# Swapping side chains on an antibody against a PIN-family protein

The starting design is an antibody Fv set against a largely helical patch on a putative toxin-antitoxin system toxin component of the PIN family.

Target sequence: MRIFLDTNVLASALGTRGLCEDVLRETLASHELIISKALLRELERVLVKKFKVPTAIVDNAIAFLKQASTEANHKSSMKIPIHDKDDIIILSDAIEGNTGLFVTGDKELLELKKIDKMKVLSPREYWNYLKKR

Starting design: VH: EVQLVESGGGLVQPGGSLRLSCAASGFTISDYLMHWVRQAPGKGLEWVAGIYTPSDNTYYADSVKGRFTISADTSKNTAYLQMNSLRAEDTAVYYCARDLNGSVLAFGYWGQGTLVTVSS VL: DIQMTQSPSSLSASVGDRVTITCRASQFVTNNGLAWYQQKPGKAPKLLIYGASTLQSGVPSRFSGSGSGTDFTLTISSLQPEDFATYYCQQFNFYAWTFGQGTKVEIK

Predicted complex (target, then binder):
């Protein structure tokens, strides 16, 4: 399965211990993680500013994600009925990567349920999917 | 010259507590990740804990999480390991270590270690 | 969660021998988080190689590191008397540093 974890899910996984950590670890073990340049730029910013992760660890995490994941970057923005331009960019990247599951804690995005063939799940919903094996 | 000097090891009963110190010289601990690594007699190396003082990010091995607390006092250029609820399997030489240069995740500098014995 | 398994656990070799030690990770690991250490009895470990293949300053060129993904190798091209020691690999996996169990290199 092709999985896209949004910025805050990845940042939580890399900056704290908990559910998002387990989600990332299992995704890398059993599925294909999809990333984009826009995602990685935002992730680096959030890890430094919000989670105050040491720079050496941020650099290692970004390098690891590039090596362990499939990169996809959109060629044109999709028309999605949401206000945040940065979210439209990230969702467009995920669609370009043929993502099956897009994982986010953002309630506005979760209300979409689905974009094209891509399902939008919360981290808890995705964890329940992972635990079914 | 980079030096790391551990102290505070000794004999303690199971369930007891002990606080280790790592006095650093030749560098400022706030510029680097600082670590504790232990080695049980006749056994291999086990990473225990790490700290990045500027943001107070702390990292723990699962084997010690909830029992050990890493901390630092940057004014004394010293890192600490508070060990609570000690068990026989915590018996080891405890090393203080520093990352190589702040950009690579390898331990470039080590102290000589302090022995902790947990025994009745 | 990543386990690092070294092979062999011990070996006997003569001065001048080529020695190869392997380290296998239970999951994919990046080269920039992979290191090798040498430890002699009663001494603290000494960093040999970082970033999977970069020699630390002052380490003889007979030591080399290679590999990627889950399989990494430390090679000593011509074993010297001072190389009889225990060798450890180590990786970083986002939250924790993990050492291999060690490989003891003994004189034959």
């Amino acid at each position: 399965m092709r999985i896209f974890l949004d910025t805050n899910v990845l940042a939580s996984a890399l900056g704290t211990r908990g559910l998002c950590e387990d989600v990332l670890r299992e995704t890398l073990a059993s599925h294909e993680l999809i990333i984009s340049k826009a995602l990685l730029r935002e992730l680096e910013r959030v890890l430094v500013k919000k989670f105050k992760v040491p720079t050496a660890i941020v650099d290692n995490a970004i390098a690891f994600l590039k090596q362990a994941s499939t990169e996809a970057n959109h060629k044109s923005s999709m028309k999605i009925p949401i206000h945040d331009k940065d979210d439209i960019i990230i969702l467009s990247d995920a669609i370009e990567g043929n993502t099956g599951l897009f994982v986010t804690g953002d309630k506005e995005l979760l209300e979409l349920k689905k974009i094209d063939k891509m399902k939008v799940l919360s981290p808890r919903e995705y964890w329940n999917y992972l635990k079914k094996r | 010259e980079v030096q790391l000097v551990e102290s505070g090891g000794g004999l303690v009963q199971p369930g007891g507590s002990l606080r280790l110190s790592c006095a650093a010289s030749g560098f400022t601990i706030s510029d680097y990740l600082m670590h504790w690594v232990r080695q049980a007699p006749g056994k291999g190396l086990e990473w225990v804990a790490g700290i990045y003082t500027p943001s107070d990010n702390t990292y723990y091995a699962d084997s010690v999480k909830g029992r050990f607390t890493i901390s630092a006092d940057t004014s004394k250029n010293t890192a600490y390991l508070q060990m609570n609820s000690l068990r026989a399997e915590d018996t080891a030489v405890y090393y203080c270590a520093r990352d190589l240069n702040g950009s690579v995740l390898a331990f470039g500098y080590w102290g000589q270690g302090t022995l902790v014995t947990v025994s009745s | 969660d990543i386990q690092m398994t070294q092979s062999p656990s011990s070996l006997s070799a003569s001065v001048g021998d080529r020695v190869t030690i392997t380290c296998r990770a239970s999951q994919f690991v990046t080269n920039n988080g992979l290191a090798w250490y040498q430890q002699k009895p009663g001494k603290a470990p000494k960093l040999l190689i970082y970033g999977a293949s970069t020699l630390q300053s002052g380490v003889p060129s007979r030591f080399s590191g290679s590999g990627s993904g889950t399989d990494f190798t430390l090679t000593i091209s011509s074993l010297q008397p001072e190389d009889f020691a225990t060798y450890y690999c180590q990786q970083f996996n986002f939250y924790a540093w993990t050492f291999g169990q060690g490989t003891k290199v003994e004189i034959k």

All structures and outcomes here are model predictions, and none has been checked by experiment. Numbering is sequential along each chain. Binder residues are labelled heavy or light; all others belong to the target.

The heavy chain covers Lys52, Pro54, Ala56 and Ile57. In the light chain, CDR-L1 hydrogen-bonds to Asn60 and rests against Phe64, while CDR-L3 stretches from Ile57 and Asn60 to Ala13, Leu14 and Glu21. Each mutant is built from, and compared with, the best design so far, called the current lead.

## Light Asn93Leu

Q: Is light Asn93Leu predicted to weaken the interaction with the target?

A: No, the modelled interaction tightens. Light Asn93, in CDR-L3, has no lasting contact, whereas leucine packs against Phe64. A nonpolar side chain probably suits that aromatic ring better than an amide does. This mutant becomes the current lead.

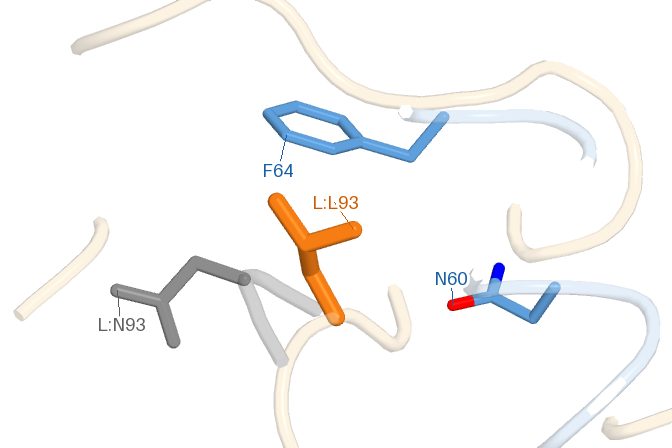
Light Asn93Leu beside Asn60 and Phe64, with the old side chain gray, the new one orange and target residues blue. Throughout, dashed lines are the polar contacts of just the one model drawn; a bond that most other predictions lack is treated as absent in the text.

## Heavy Leu105Phe; light Phe28Arg, Phe92Leu, Tyr95Gly

Q: Would I regret ordering this mutant, binding-wise?

A: Probably; predicted binding gets far worse. In the current lead, heavy Leu105 and light Phe92 flank Asn60, light Phe28 covers Phe64 and Gln67, and light Tyr95 hydrogen-bonds to the Leu14 backbone. Losing three aromatic rings may be too much, but no reliable pose emerges to show what changes.

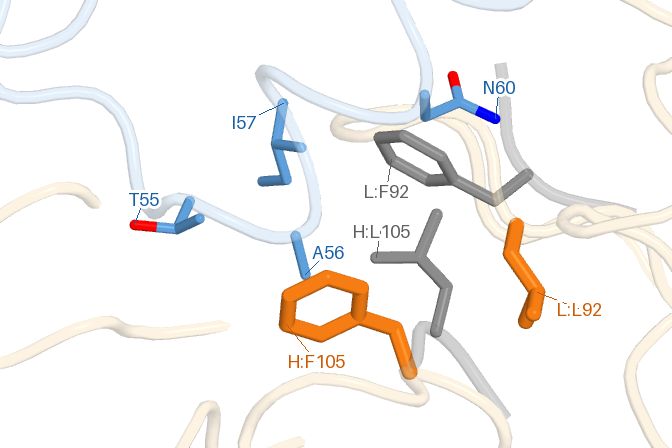
Heavy Leu105Phe and light Phe92Leu, overlaid on the earlier pose, near Thr55, Ala56, Ile57 and Asn60.

## Light Phe28Leu, Thr30Tyr, Leu93Met

Q: Are these swaps expected to increase affinity?

A: No; a decrease is expected. Light Leu28 meets Ala68 instead of Phe64 and Gln67, though light Met93 still reaches Phe64. Light Tyr30 lacks the threonine's hydrogen bond to Asn60, and light Asn32 and Phe92 lose theirs too. Leaving that amide short of partners is a plausible cost.

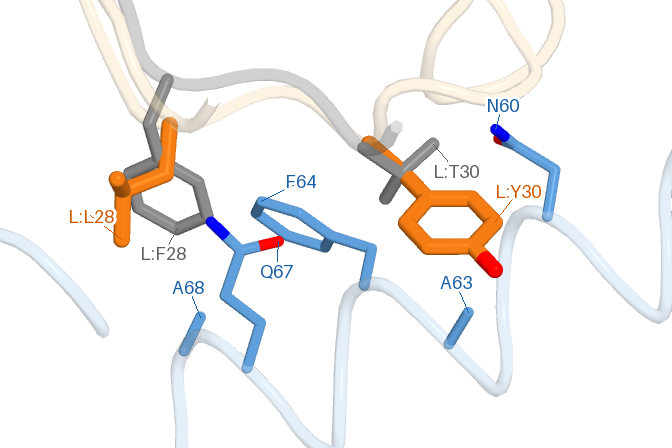
Light Thr30Tyr and Phe28Leu with Asn60, Ala63, Phe64, Gln67 and Ala68.

## Heavy Ile29Phe, Ser30Asp, Gly102Pro

Q: Does binding get worse or better with this mutant?

A: Better, the prediction says. Heavy positions 29 and 30, in CDR-H1, make no lasting contact before or after, and heavy 102, in CDR-H3, still only grazes Ala56. Light Tyr95 trades its Leu14 backbone hydrogen bond for one to Glu21, but the contacts do not clearly explain the gain. All three swaps join the current lead.

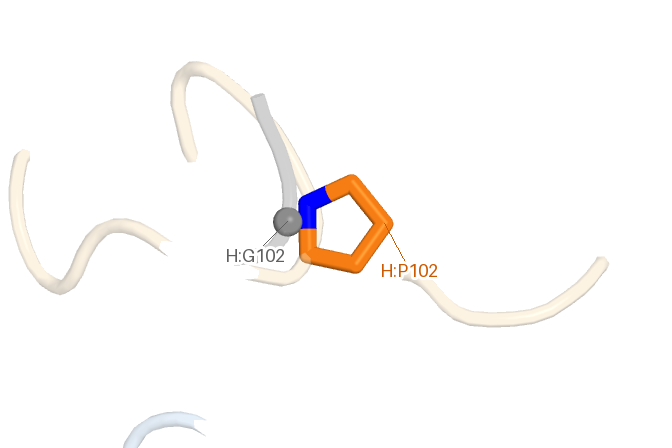
Heavy Gly102Pro, with no target residue near enough to draw.

## Heavy Ser55Thr, Ser103Thr, Leu105Ala; light Phe92Gly

Q: Can this mutant out-bind the current lead?

A: No, it is predicted to fall far short, and its placement is uncertain. In the current lead, heavy Ser55 hydrogen-bonds to the Lys52 backbone and heavy Ser103 brushes Ala56. Heavy Leu105 and light Phe92 both cover Ile57 and Asn60, so shrinking them together may hollow out the interface's centre.

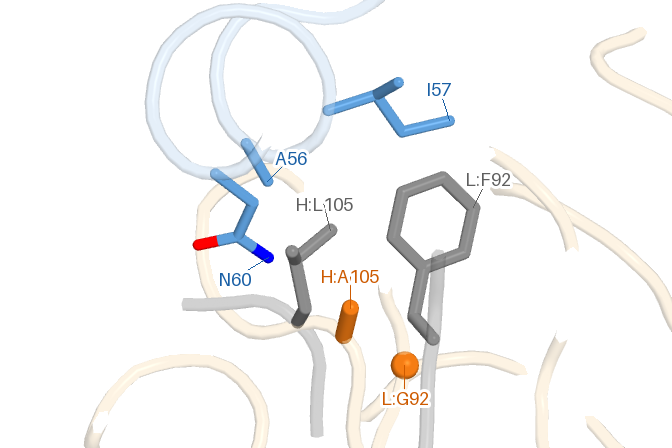
Heavy Leu105Ala and light Phe92Gly near Ala56, Ile57 and Asn60.

## Heavy Phe29Ile, Pro102Gly; light Leu93Asn

Q: How would these swaps change engagement with the target?

A: They weaken it in the model. All three restore starting residues. The heavy positions have little or no contact either way, while light Asn93 gives up the packing on Phe64. That fits leucine's earlier gain, although the heavy swaps may contribute.

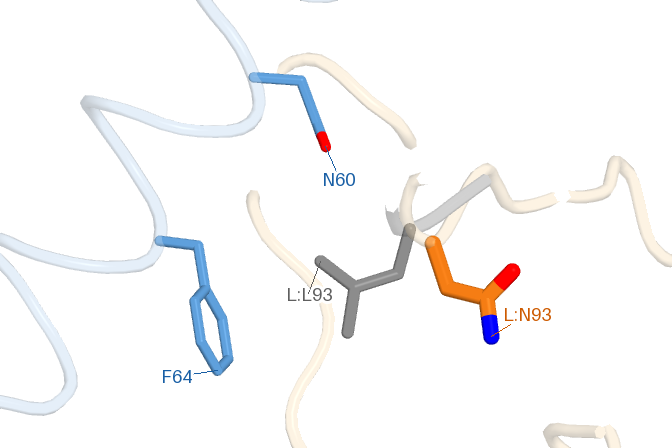
Light Leu93Asn next to Asn60 and Phe64.

## Heavy Tyr52Phe; light Leu93Met, Phe94Tyr, Trp97Ile

Q: Is this mutant predicted to weaken the interaction?

A: Yes, greatly. Beforehand, heavy Tyr52 lies against Pro54, light Leu93 and Phe94 share Phe64, and light Trp97 skims Ile57. Light Phe94 also meets Leu14, a greasy setting that might resist an added hydroxyl. Without a trustworthy pose, that remains a guess.

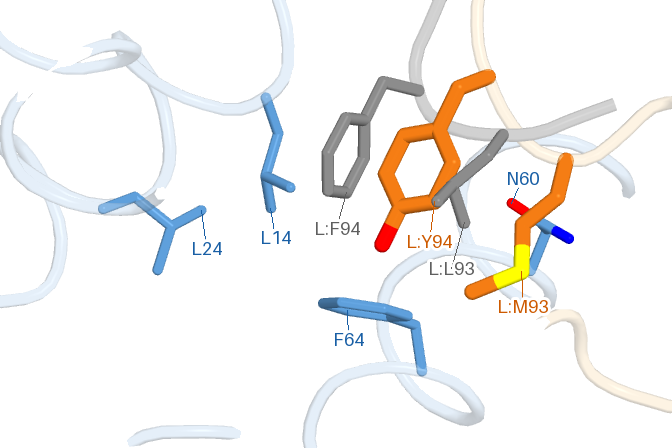
Light Phe94Tyr and Leu93Met, superimposed on the earlier pose, with Leu14, Leu24, Asn60 and Phe64.

## Heavy Leu33Gly, Tyr59Phe, Ser103Met, Leu105Val

Q: As far as binding goes, would I regret ordering these swaps?

A: Probably; computed binding gets worse. Heavy Gly33 loses Pro54 and Ile57, heavy Phe59 only brushes Ile57, and heavy Val105 keeps Ala56 but drops Ile57 and Asn60. Heavy Met103 gains Thr55, apparently too little to offset the thinner nonpolar cover and the loss of heavy Ser55's hydrogen bond to Lys52.

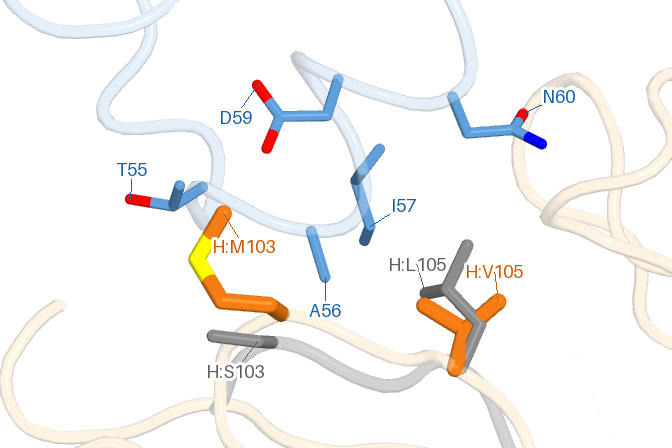
Heavy Leu105Val and Ser103Met with Thr55, Ala56, Ile57, Asp59 and Asn60.

## Light Phe92Leu

Q: Is light Phe92Leu expected to increase affinity?

A: No; a large decrease is expected. Leucine keeps the backbone hydrogen bond to Asn60 but loses the ring's packing on Ile57 and Asn60. Light Thr30 and Asn32 also lose their hydrogen bonds to Asn60. Since this swap comes alone, it suggests that the broad, flat ring supports the surrounding polar network.

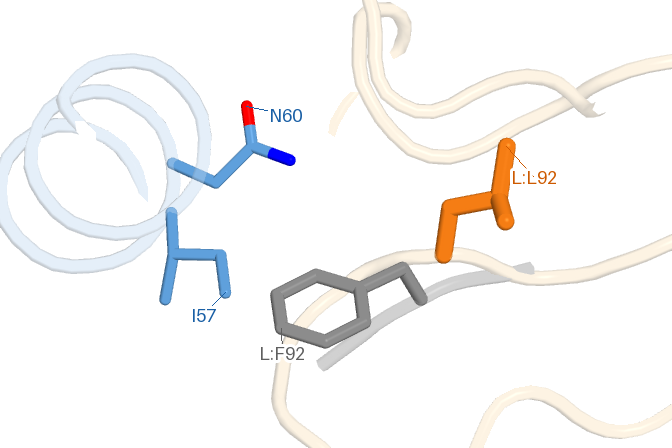
Light Phe92Leu beside Ile57 and Asn60.

## Heavy Pro54Ala, Pro102Ser, Ala106Gly; light Phe94Leu

Q: Can you tell me whether these swaps make binding worse or better?

A: Better, most likely, by the model. Heavy Ser102 forms backbone-to-backbone hydrogen bonds with Thr55 and Ala56, which proline only grazed; unlike proline, serine has a backbone NH to offer. Light Leu94 keeps Leu14 and Phe64, adding Ala61 and a backbone hydrogen bond to Asn60. Heavy positions 54 and 106 stay out of steady contact. No single swap can take the credit, and all four enter the current lead.

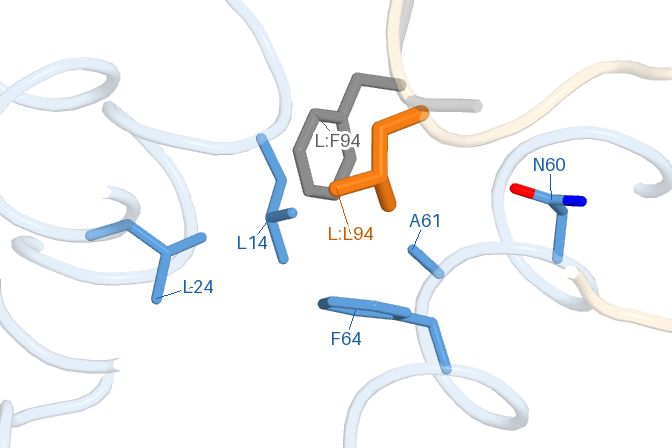
Light Phe94Leu among Leu14, Leu24, Asn60, Ala61 and Phe64.

## Heavy Tyr59Trp, Leu105Ser; light Phe28Lys, Thr30Leu

Q: Can this combination out-bind the current lead?

A: No, its predicted binding falls well short. Heavy Trp59 adds Pro54 and light Leu30 packs more widely, but leucine cannot make the threonine's hydrogen bond to Asn60. Light Lys28 leaves Phe64, and heavy Ser105 hardly reaches Ala56. The exchanges of polar and nonpolar character seem poorly matched to this surface.

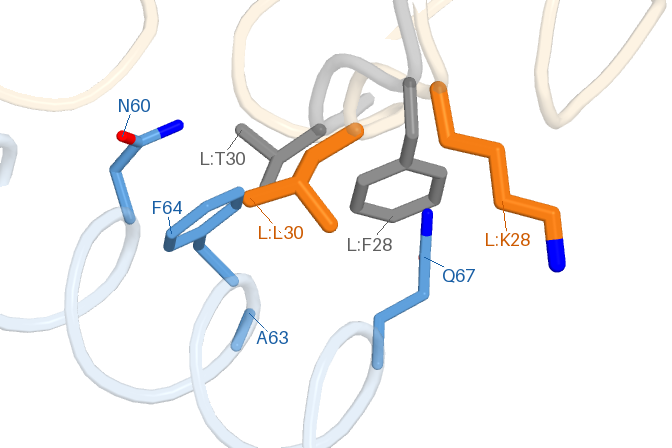
Light Thr30Leu and Phe28Lys with Asn60, Ala63, Phe64 and Gln67.

## Heavy Thr53Ala; light Gln56Glu, Leu94Phe

Q: How would this mutant change engagement with the target?

A: It weakens the modelled engagement. Heavy 53 and light 56 have no steady contact before or after. Light Phe94 reaches Leu24 but loses Ala61 and the backbone hydrogen bond to Asn60, while heavy Ser102 lets go of Thr55. The larger ring may seat the loop less well, though indirect effects of the other swaps remain possible.

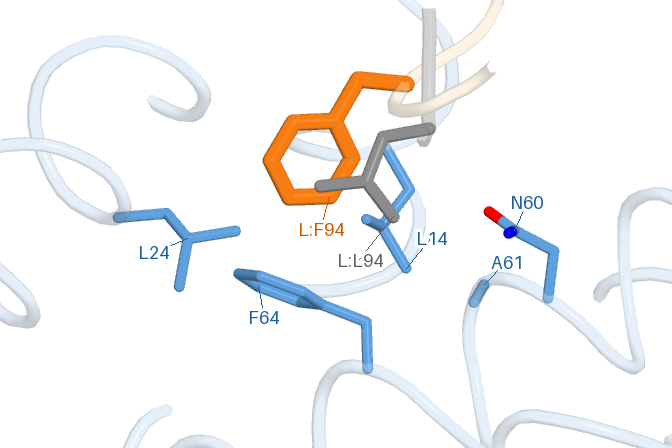
Light Leu94Phe with Leu14, Leu24, Asn60, Ala61 and Phe64.

## Heavy Ser55Leu, Ser103Lys; light Leu93Asn, Leu94Phe

Q: Do these swaps weaken the predicted interaction?

A: Yes, sharply. Heavy Leu55 still touches Lys52 but has no hydroxyl to bond with its backbone, and neighbouring heavy Asn57 loses its bonds to Phe51 and Lys52. Heavy Lys103 merely skims Ala56. Light Asn93 and Phe94 both leave Phe64, so damage on both sides of the interface probably adds up.

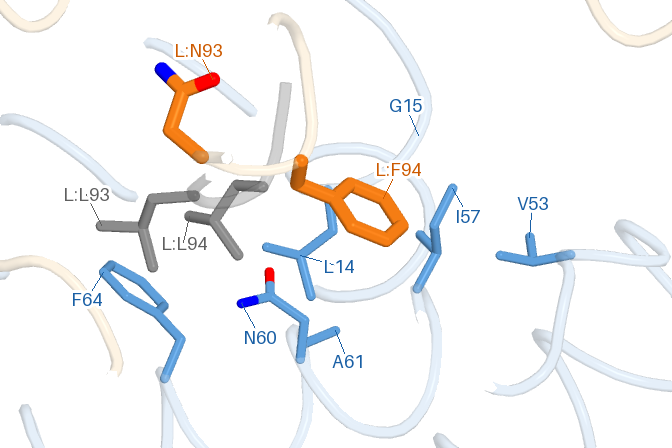
Light Leu94Phe and Leu93Asn with Leu14, Gly15, Val53, Ile57, Asn60, Ala61 and Phe64.

## Heavy Leu33Ala, Asn57Val; light Tyr95Phe

Q: Is this a mutant I'd regret ordering for its binding?

A: Probably; predicted binding gets much worse. Heavy Ala33 no longer reaches Pro54 or Ile57, and heavy Val57 lacks the amide that bonded to the Phe51 and Lys52 backbone. Without the hydroxyl, light Phe95 loses the Ala13 hydrogen bond and shifts from Arg17 and Glu21 toward Val53 and Ile57. Any of these losses could matter.

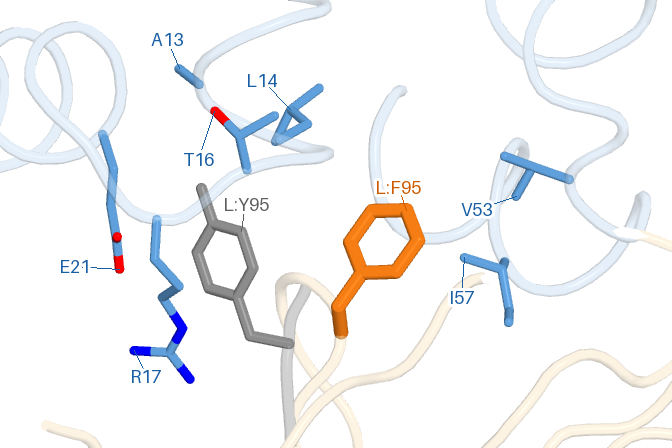
Light Tyr95Phe with Ala13, Leu14, Thr16, Arg17, Glu21, Val53 and Ile57.

## Heavy Leu105Thr; light Gly33Asp, Phe92Ile

Q: Is this mutant expected to increase affinity?

A: No; a steep decrease is expected. Light Asp33 gains a hydrogen bond to Asn60, which glycine only brushed, but heavy Thr105 loosens its contact with Ala56. Light Ile92, like leucine before it, keeps the backbone bond to Asn60 while losing the packing on Ile57 and Asn60. One new polar contact seems unable to replace the ring.

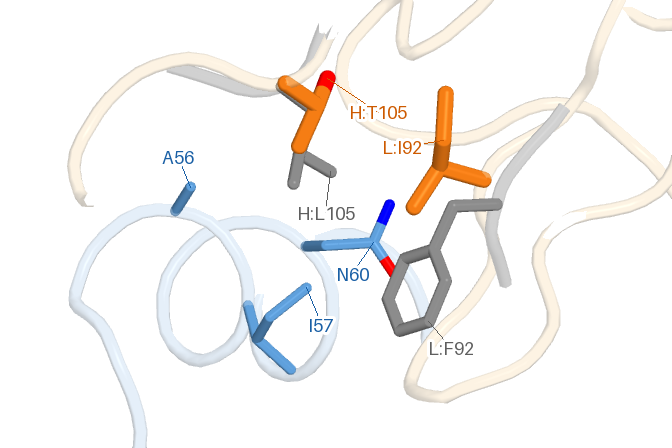
Light Phe92Ile and heavy Leu105Thr near Ala56, Ile57 and Asn60.

## What this target wants from a binder

The best design carries heavy Ile29Phe, Ser30Asp, Pro54Ala, Gly102Ser and Ala106Gly, with light Asn93Leu and Phe94Leu. It is predicted to bind far better than the start, with a confidently modelled interface.

Final design: VH: EVQLVESGGGLVQPGGSLRLSCAASGFTFDDYLMHWVRQAPGKGLEWVAGIYTASDNTYYADSVKGRFTISADTSKNTAYLQMNSLRAEDTAVYYCARDLNSSVLGFGYWGQGTLVTVSS VL: DIQMTQSPSSLSASVGDRVTITCRASQFVTNNGLAWYQQKPGKAPKLLIYGASTLQSGVPSRFSGSGSGTDFTLTISSLQPEDFATYYCQQFLLYAWTFGQGTKVEIK

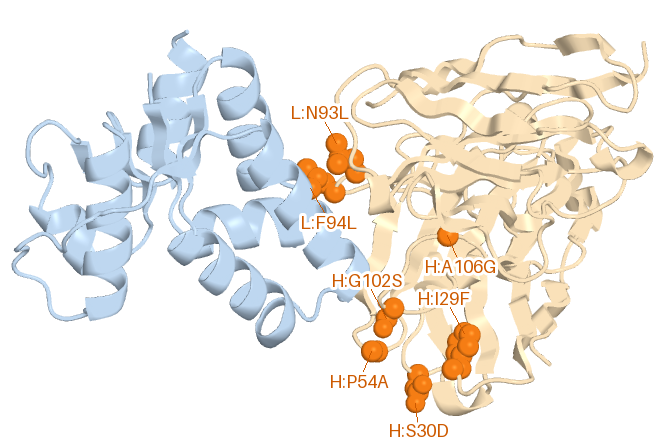
The final complex, with the target pale blue, the binder pale orange and side chains that differ from the start as orange spheres.

The predictions favor phenylalanine at light 92, against Ile57 and Asn60, and leucine at light 93, against Phe64. These preferences rest on single swaps; the others are inferred from combined ones.

They also favor nonpolar cover: light Phe28 and Leu94 around Phe64, heavy Leu33 on Pro54 and Ile57, and heavy Leu105 on Ala56. Asn60 appears to want small polar partners, light Thr30 and Asn32. Exposed target backbone is best met by hydrogen bonds: heavy Ser55 and Asn57 around Lys52, the heavy Ser102 backbone at Thr55 and Ala56, and light Tyr95 at Ala13.

The predictions argue against removing the ring at light 92, shrinking heavy Leu33 or Leu105, and trading hydrogen-bonding side chains for purely nonpolar ones, even where that adds packing.